# Designing a minibinder for sirohydrochlorin chelatase

The target is a sirohydrochlorin chelatase from Campylobacterales, possibly a single domain of it. The binder, a helical protein of 91 residues, faces a site made of helices and nearby loops.

Target sequence: MDKKIGIILVAHGSKHKKSNDEFIQLCDSIRVENLDKFDFIEHAFLEFEEPTIEMAIKSVHERSIDNVSVYPYFLNSGKHVSVDLPFIISEVETLYPSMKIELLNHFGSSKSILSIISSDLEAVL

Starting binder: GLRELFAELFRLAEEEGSYIYGKYILRAAAREAQGKKLSPKFKELLKDPESPLAKAVFAIVEEFKKLTPEEIKKLVEEAVEEAKAAAEAEQ

Predicted complex (target, then binder):
Amino acid sequence: MDKKIGIILVAHGSKHKKSNDEFIQLCDSIRVENLDKFDFIEHAFLEFEEPTIEMAIKSVHERSIDNVSVYPYFLNSGKHVSVDLPFIISEVETLYPSMKIELLNHFGSSKSILSIISSDLEAVL
Amino acid sequence: GLRELFAELFRLAEEEGSYIYGKYILRAAAREAQGKKLSPKFKELLKDPESPLAKAVFAIVEEFKKLTPEEIKKLVEEAVEEAKAAAEAEQ
């Protein structure tokens, strides 16, 4: 029996539609690139735009996917990463006790971030 | 009154997290008052009942128990919108 795995990519969200659209387009590209690896890849927002994290997790549950990883698209470990997101996950788990929801390390903590920045800075040379 | 308790809740929540943390705590308090399943975080607060956050939350739960679910829902929505607006004004 194959284990189904869901991914939820989370951004803060913005009142500026363009910022949200940029994130959605990135998430769509990630979904296409990883179609053979994960059963569900969706975006969510913490504020200002739908879907919310709760709505995205509800959608995963409705698809009978019990293993979900939440990936925070944040540069730094502010209150959203260190307090808000862990608390939201803990609360949502009480609503869906069959689900195992893992909060992944945020984007800015990736070991690859140094390489990306260094490569971009070479354009100055 | 209840409005003062909401203000205290959000003030305390925003010391640790954002108004979003306060929003989820307030929604957990509403569920507790209605006899619904406790959140893991709410259970954690019960272990330290003398903390200012726990005291505020427990007082809100007792006031919510005096209200209908419809009244609680409206009050929670209003409190969250006020806290959100206040948080946005400070940015």

The site centres on a helical stretch of the target that mixes nonpolar V83, F87 and I88 with polar K79, D84, S90, E91 and T94. The target's loops contribute K15, L46, E47 and F48.

Every structure, and the effect of every substitution, is inferred by computation rather than measured. Each round alters the baseline, the best design so far, and is compared with it.

## Binder helix 5 and the surface around target F87

Q: In round 1, is predicted binding to the target enhanced by the E88A variant?

A: No, it is essentially unaltered, and the baseline stays. Binder E88, on helix 5, forms a salt bridge with target K15 but also lies near the like charge of target E47. Alanine only grazes K15. Losing an attraction and a repulsion together may roughly cancel out.

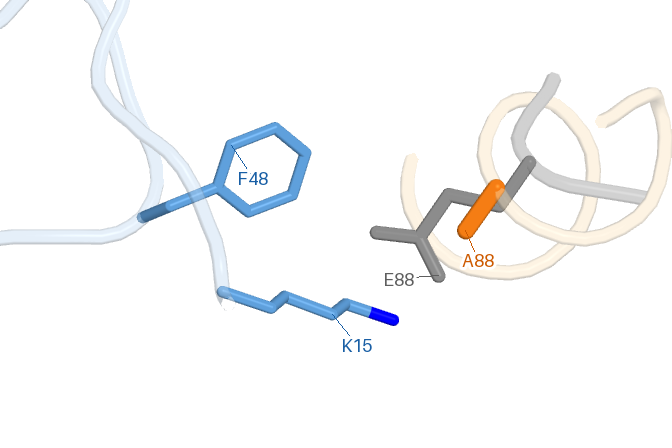
E88A beside target K15 and F48, with the old side chain gray, the new one orange and target residues blue. In every panel, a dashed line is a polar contact in that particular model; the text follows the consensus of the predictions, so the two can differ.

Q: For round 2, assess whether Y21I damages predicted binding.

A: It doesn't; predicted binding improves, and this becomes the baseline. On binder helix 2, tyrosine packs against target V83 and F87, whereas isoleucine meets D84 and F87. Farther along, binder S39 and the backbone of K41 gain hydrogen bonds to target S90, while binder P40 loses its packing on T94. The smaller nonpolar side chain may let the binder settle differently.

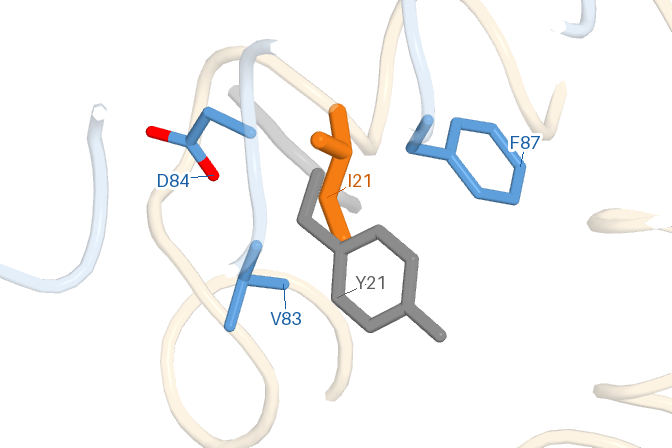
Y21I with target V83, D84 and F87.

Q: In round 3, is the binder improved by A85E?

A: It appears not; the prediction hardly changes, and the substitution is dropped. Neither alanine nor glutamate at this helix 5 position makes steady contact with the target.

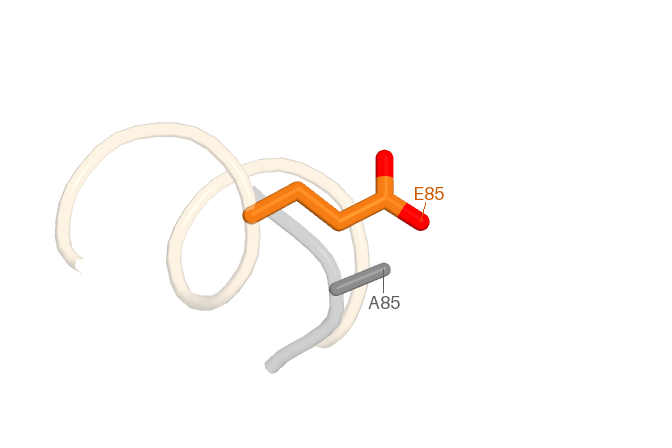
A85E, with no target residue near enough to show.

Q: In round 4, do E16R, I25V and S39G confer improved recognition of the target?

A: No, predicted recognition worsens, so the baseline stands. Binder position 16 skims target K79 and V83 either way, and V25 still packs on target F87. The clearest change is in the loop after helix 2, where glycine gives up the serine's hydrogen bonds to target S90 and E91. Binder S18 also loses its backbone hydrogen bond to target D84. These losses may outweigh new contacts elsewhere with target I88 and E91, though no substitution is tested alone.

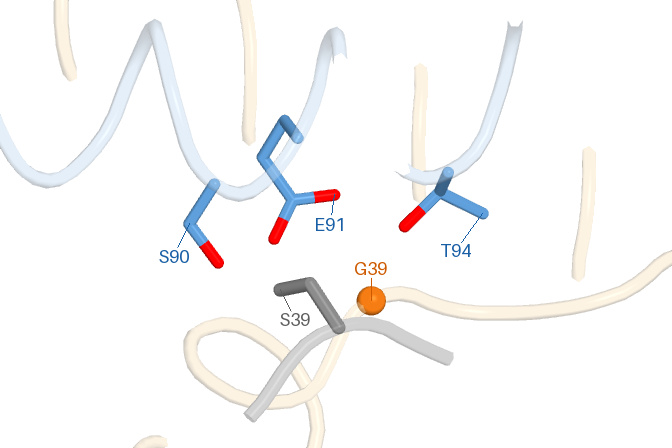
S39G near target S90, E91 and T94.

Q: In round 5, is predicted binding enhanced by the variant carrying I21Y, K84E and A85E?

A: Yes, greatly, and all three enter the baseline. The restored tyrosine again packs on target V83 and F87, binder L45 loses its packing on F87, and neither new glutamate on helix 5 steadily touches the target. The contacts do not explain the gain. Tyrosine trailed isoleucine in round 2 and A85E alone made no difference, so the cause may be K84E or the combination.

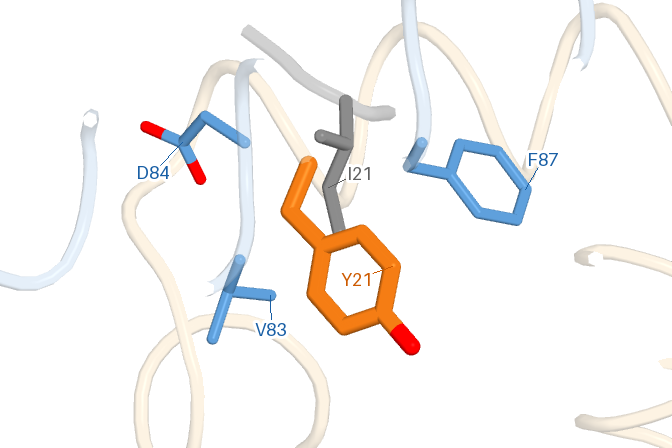
I21Y with target V83, D84 and F87.

Q: For round 6, assess whether E32K, K36E and V80I damage predicted binding.

A: They don't; predicted binding improves, and all three are carried forward. They sit on binder helix 2, the following loop and helix 5, none in steady contact with the target before or after. Binder Y24 stops packing on target E91, which is no obvious explanation. The benefit may come indirectly, through the binder's own structure.

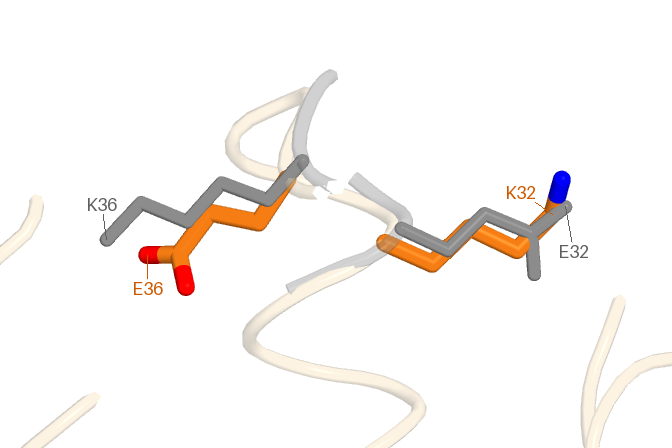
E32K and K36E, with no target residue within drawing range.

## The binder's loops and helix 3

Q: In round 7, is the binder improved by S18T, L38V and F42I?

A: It appears not; predicted binding worsens sharply, and the baseline is kept. In the loop before helix 2, T18 retains both of serine's hydrogen bonds to target D84 and adds packing on K79, H80 and D84. Binder V38 grazes target T94 as leucine did, and I42 on helix 3 still meets target F87. The contacts leave the drop unexplained. All three new side chains branch near the backbone, which might strain the local structure.

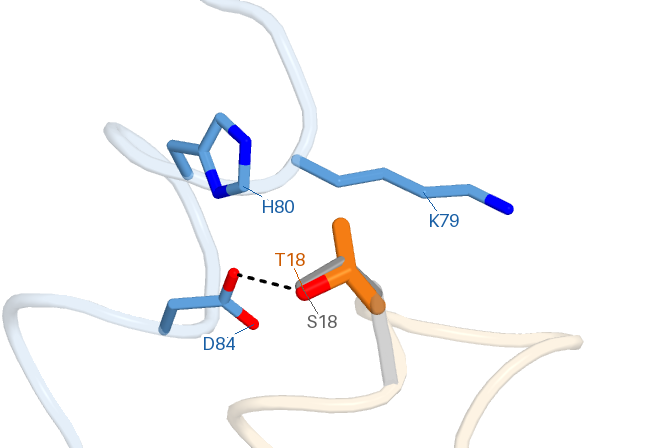
S18T beside target K79, H80 and D84.

Q: In round 8, do Y19I, L45Y and E88D confer improved recognition?

A: No, modelled recognition worsens, and none is kept. At the start of binder helix 2, isoleucine cannot supply tyrosine's hydrogen bond to target E47. Binder D88 keeps the salt bridge to target K15 but no longer packs on F48, and binder K37 loses its packing on target T94. Together these losses may outweigh the gains of binder Y45, which packs on target V83 and F87 and hydrogen-bonds to the V83 backbone.

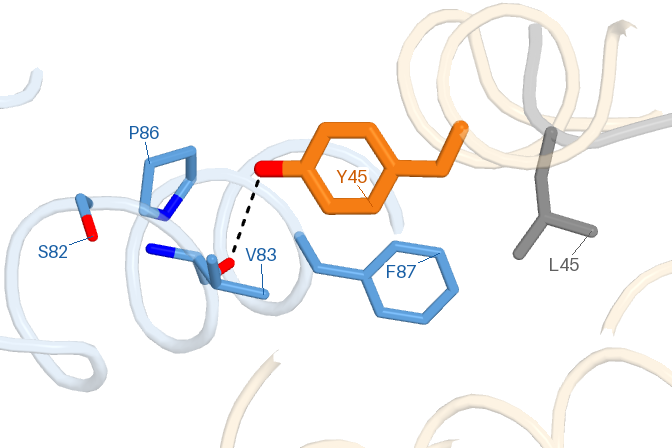
L45Y among target S82, V83, P86 and F87.

Q: In round 9, is predicted binding enhanced by the S39H, P40H and F42Y variant?

A: No, it is greatly diminished, and the baseline holds. The variant has no reliable placement on the target, so its contacts cannot be read. In the baseline, binder S39 hydrogen-bonds to target S90 and E91, P40 skims S90 and T94, and F42 packs on F87. Histidine may be too bulky for the serine's place, though the other substitutions could contribute.

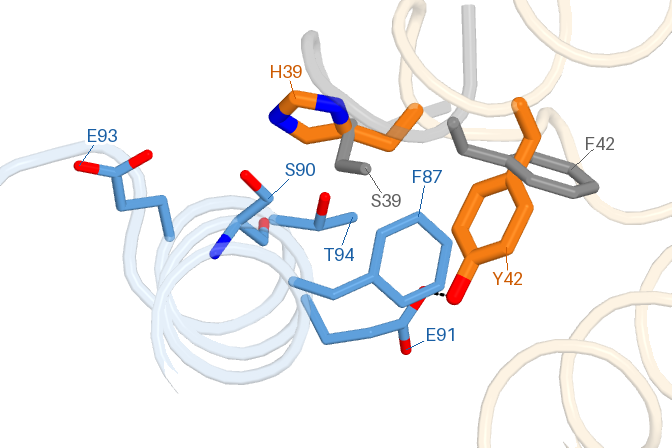
S39H and F42Y near target F87, S90, E91 and T94.

Q: For round 10, assess whether I25Y, K37L and K41L damage predicted binding.

A: They do; predicted binding suffers badly, and the variant is discarded. Its position on the target becomes uncertain. Before the change, binder I25 packs on target F87, K37 on T94, and K41 on P86, F87 and S90. This round alone cannot tell which contact matters most.

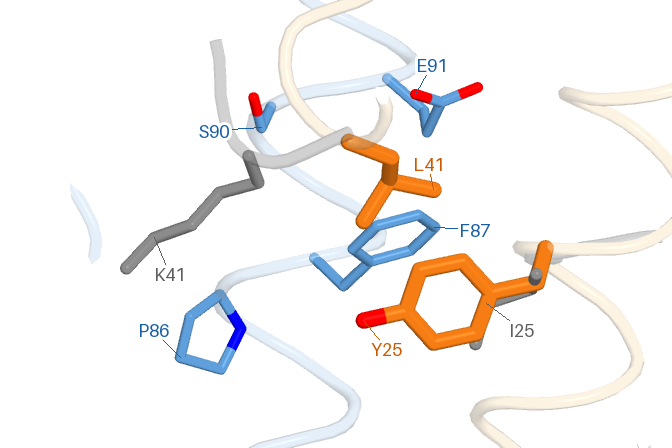
K41L and I25Y, overlaid on the baseline's pose, near target P86, F87, S90 and E91.

Q: In round 11, is the binder improved by Y19W, K37R and F42M?

A: It appears not; the prediction is much the same, so the baseline stays. Binder W19 keeps the hydrogen bond to target E47, though not the packing. M42 takes over the packing on target F87, and R37 only brushes target T94. The set is probably tolerated because it preserves a hydrogen-bond donor at 19 and a nonpolar side chain at 42.

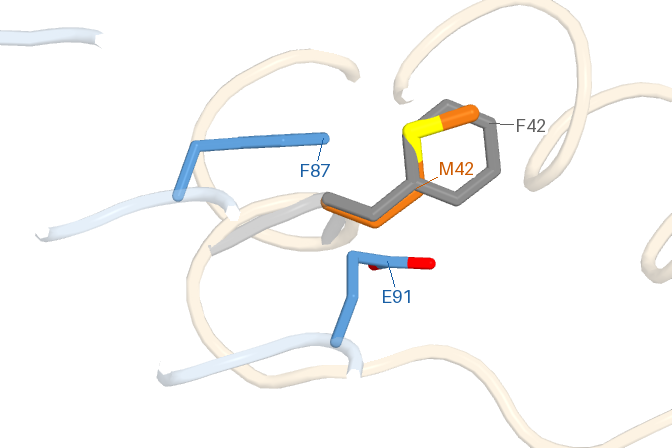
F42M beside target F87 and E91.

Q: In round 12, do I20M, A28R and S39Q confer improved recognition?

A: No, predicted recognition is much worse, and all are dropped. No dependable binding arrangement emerges. In the baseline, binder I20 packs on target L46 and E47, while A28 and S39 both lie by target E91. Longer side chains at 28 and 39 may crowd that spot, even though arginine's charge complements glutamate.

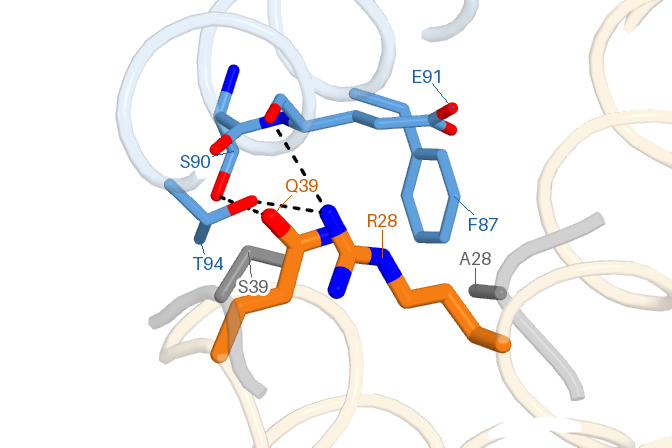
S39Q and A28R near target F87, S90, E91 and T94.

Q: In round 13, is predicted binding enhanced by K41L alone?

A: No, it is severely diminished, and lysine stays. This one substitution on helix 3 leaves the binder's placement in doubt, so it could account for round 10. Binder K41 lies against target P86, F87 and S90, and its backbone hydrogen-bonds to S90. Leucine has the same backbone, so the likely loss is lysine's long, flexible side chain or its positive charge near an acidic surface.

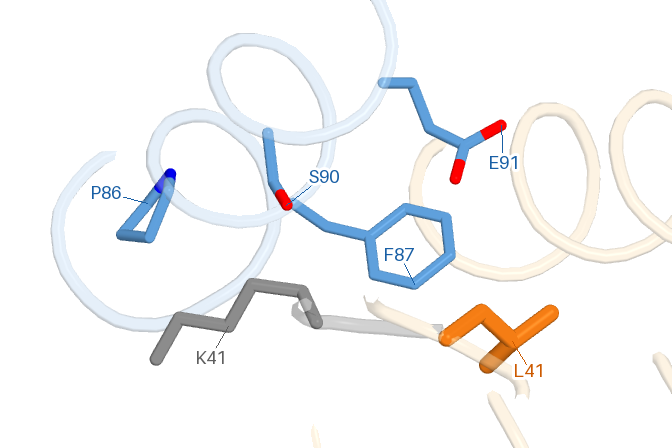
K41L, overlaid on the baseline's pose, with target P86, F87, S90 and E91.

Q: For round 14, assess whether E16M, A28M and S39D damage predicted binding.

A: They do, heavily, and the baseline is unchanged. The model again cannot place the binder with confidence. Binder E16 and A28 make only glancing contacts in the baseline, but S39 hydrogen-bonds to target S90 and E91. Aspartate there would probably repel E91, and methionine at 28 may crowd it.

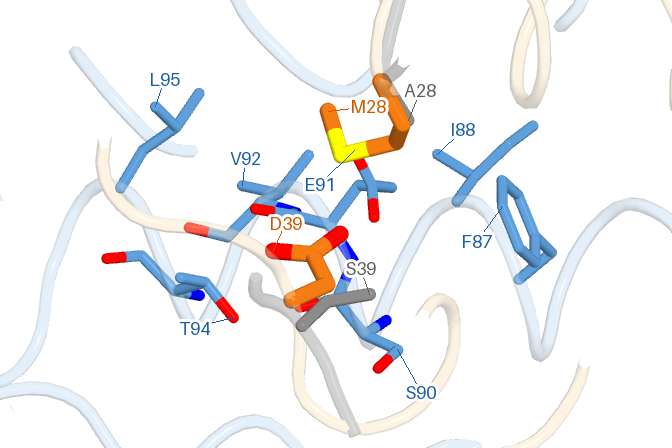
S39D and A28M, overlaid on the baseline's pose, near target F87, S90, E91 and T94.

## Binder helix 2 and its flanking loops

Q: In round 15, is the binder improved by Y21K?

A: It appears not; predicted binding worsens greatly, and tyrosine is retained. Lysine still lies against target V83 and F87, and binder Y24 and L45 even gain packing on target E91 and F87, respectively. The likely cost is placing a charge against a nonpolar patch, which both tyrosine and isoleucine avoid.

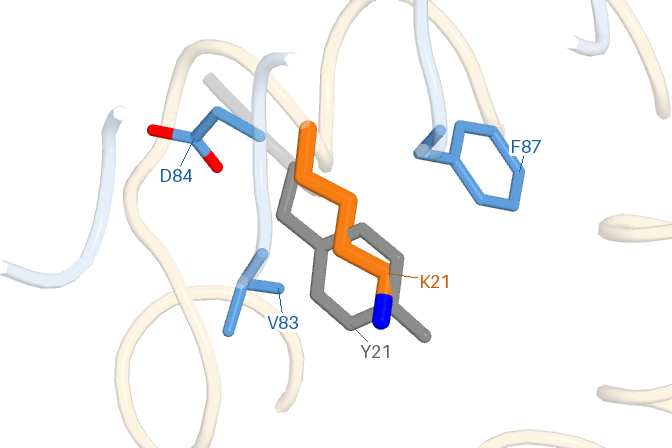
Y21K with target V83, D84 and F87.

Q: In round 16, do G17E, I20K and Y21V confer improved recognition?

A: No, predicted recognition falls steeply, with no trustworthy model of the complex, and none is adopted. Binder G17 lies near target D84, where glutamate would add bulk and a like charge. Lysine at 20 replaces a nonpolar contact with target L46, and valine at 21 offers less surface to target V83 and F87. Any of these could be responsible.

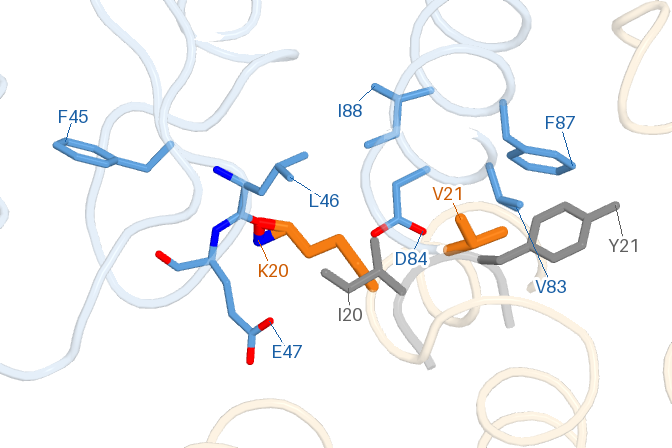
I20K and Y21V near target L46, E47, V83, D84 and F87.

Q: In round 17, is predicted binding enhanced by the K37P variant?

A: No, it is essentially unaltered, and the baseline remains. In this binder loop, lysine packs on target T94 and proline just grazes it. As in round 11, that contact seems dispensable.

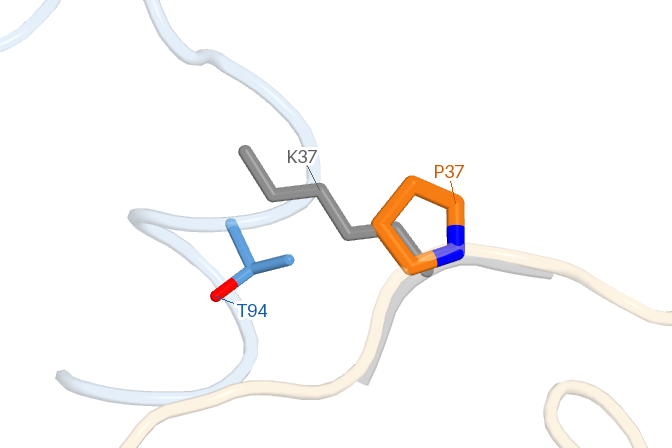
K37P beside target T94.

## The whole interface

The best design comes from round 6. It differs from the start by E32K, K36E, V80I, K84E and A85E, none in steady contact with the target. Its interface is confidently modelled, and its predicted binding is far better than the starting binder's.

Final binder: GLRELFAELFRLAEEEGSYIYGKYILRAAARKAQGEKLSPKFKELLKDPESPLAKAVFAIVEEFKKLTPEEIKKLVEEAIEEAEEAAEAEQ

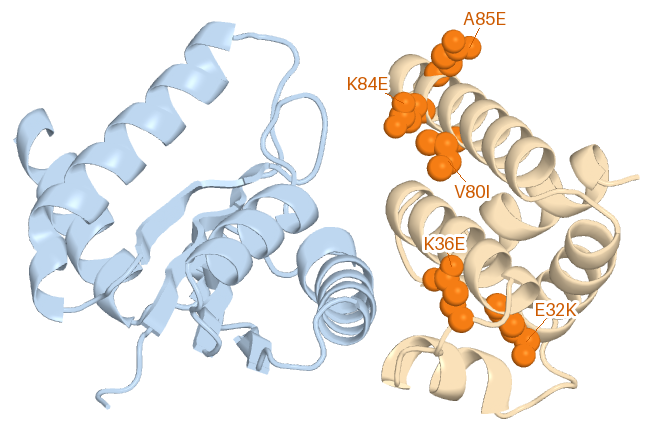
The final complex, with the target pale blue, the binder pale orange and side chains that differ from the start as orange spheres.

The predictions favor a binder that surrounds target F87 with nonpolar surface, here from Y21, Y24, I25, F42 and the carbon chain of K41. Single substitutions give the firmest evidence: position 21 suits tyrosine or isoleucine rather than lysine, and position 41 suits lysine rather than leucine.

Around that core, the favored design has binder S18 hydrogen-bonded to target D84, a donor such as Y19 facing target E47, nonpolar I20 against target L46, and binder R31 paired with target E91. A small hydroxyl at binder position 39 appears to suit target S90 and E91. Every variant replacing that serine is predicted to bind worse, though each carries other substitutions too.

The predictions argue against charge on the target's V83 and F87 patch and, less certainly, against added bulk or negative charge beside target E91. Binder positions 37 and 88 are more forgiving, and positions away from the interface are worth varying.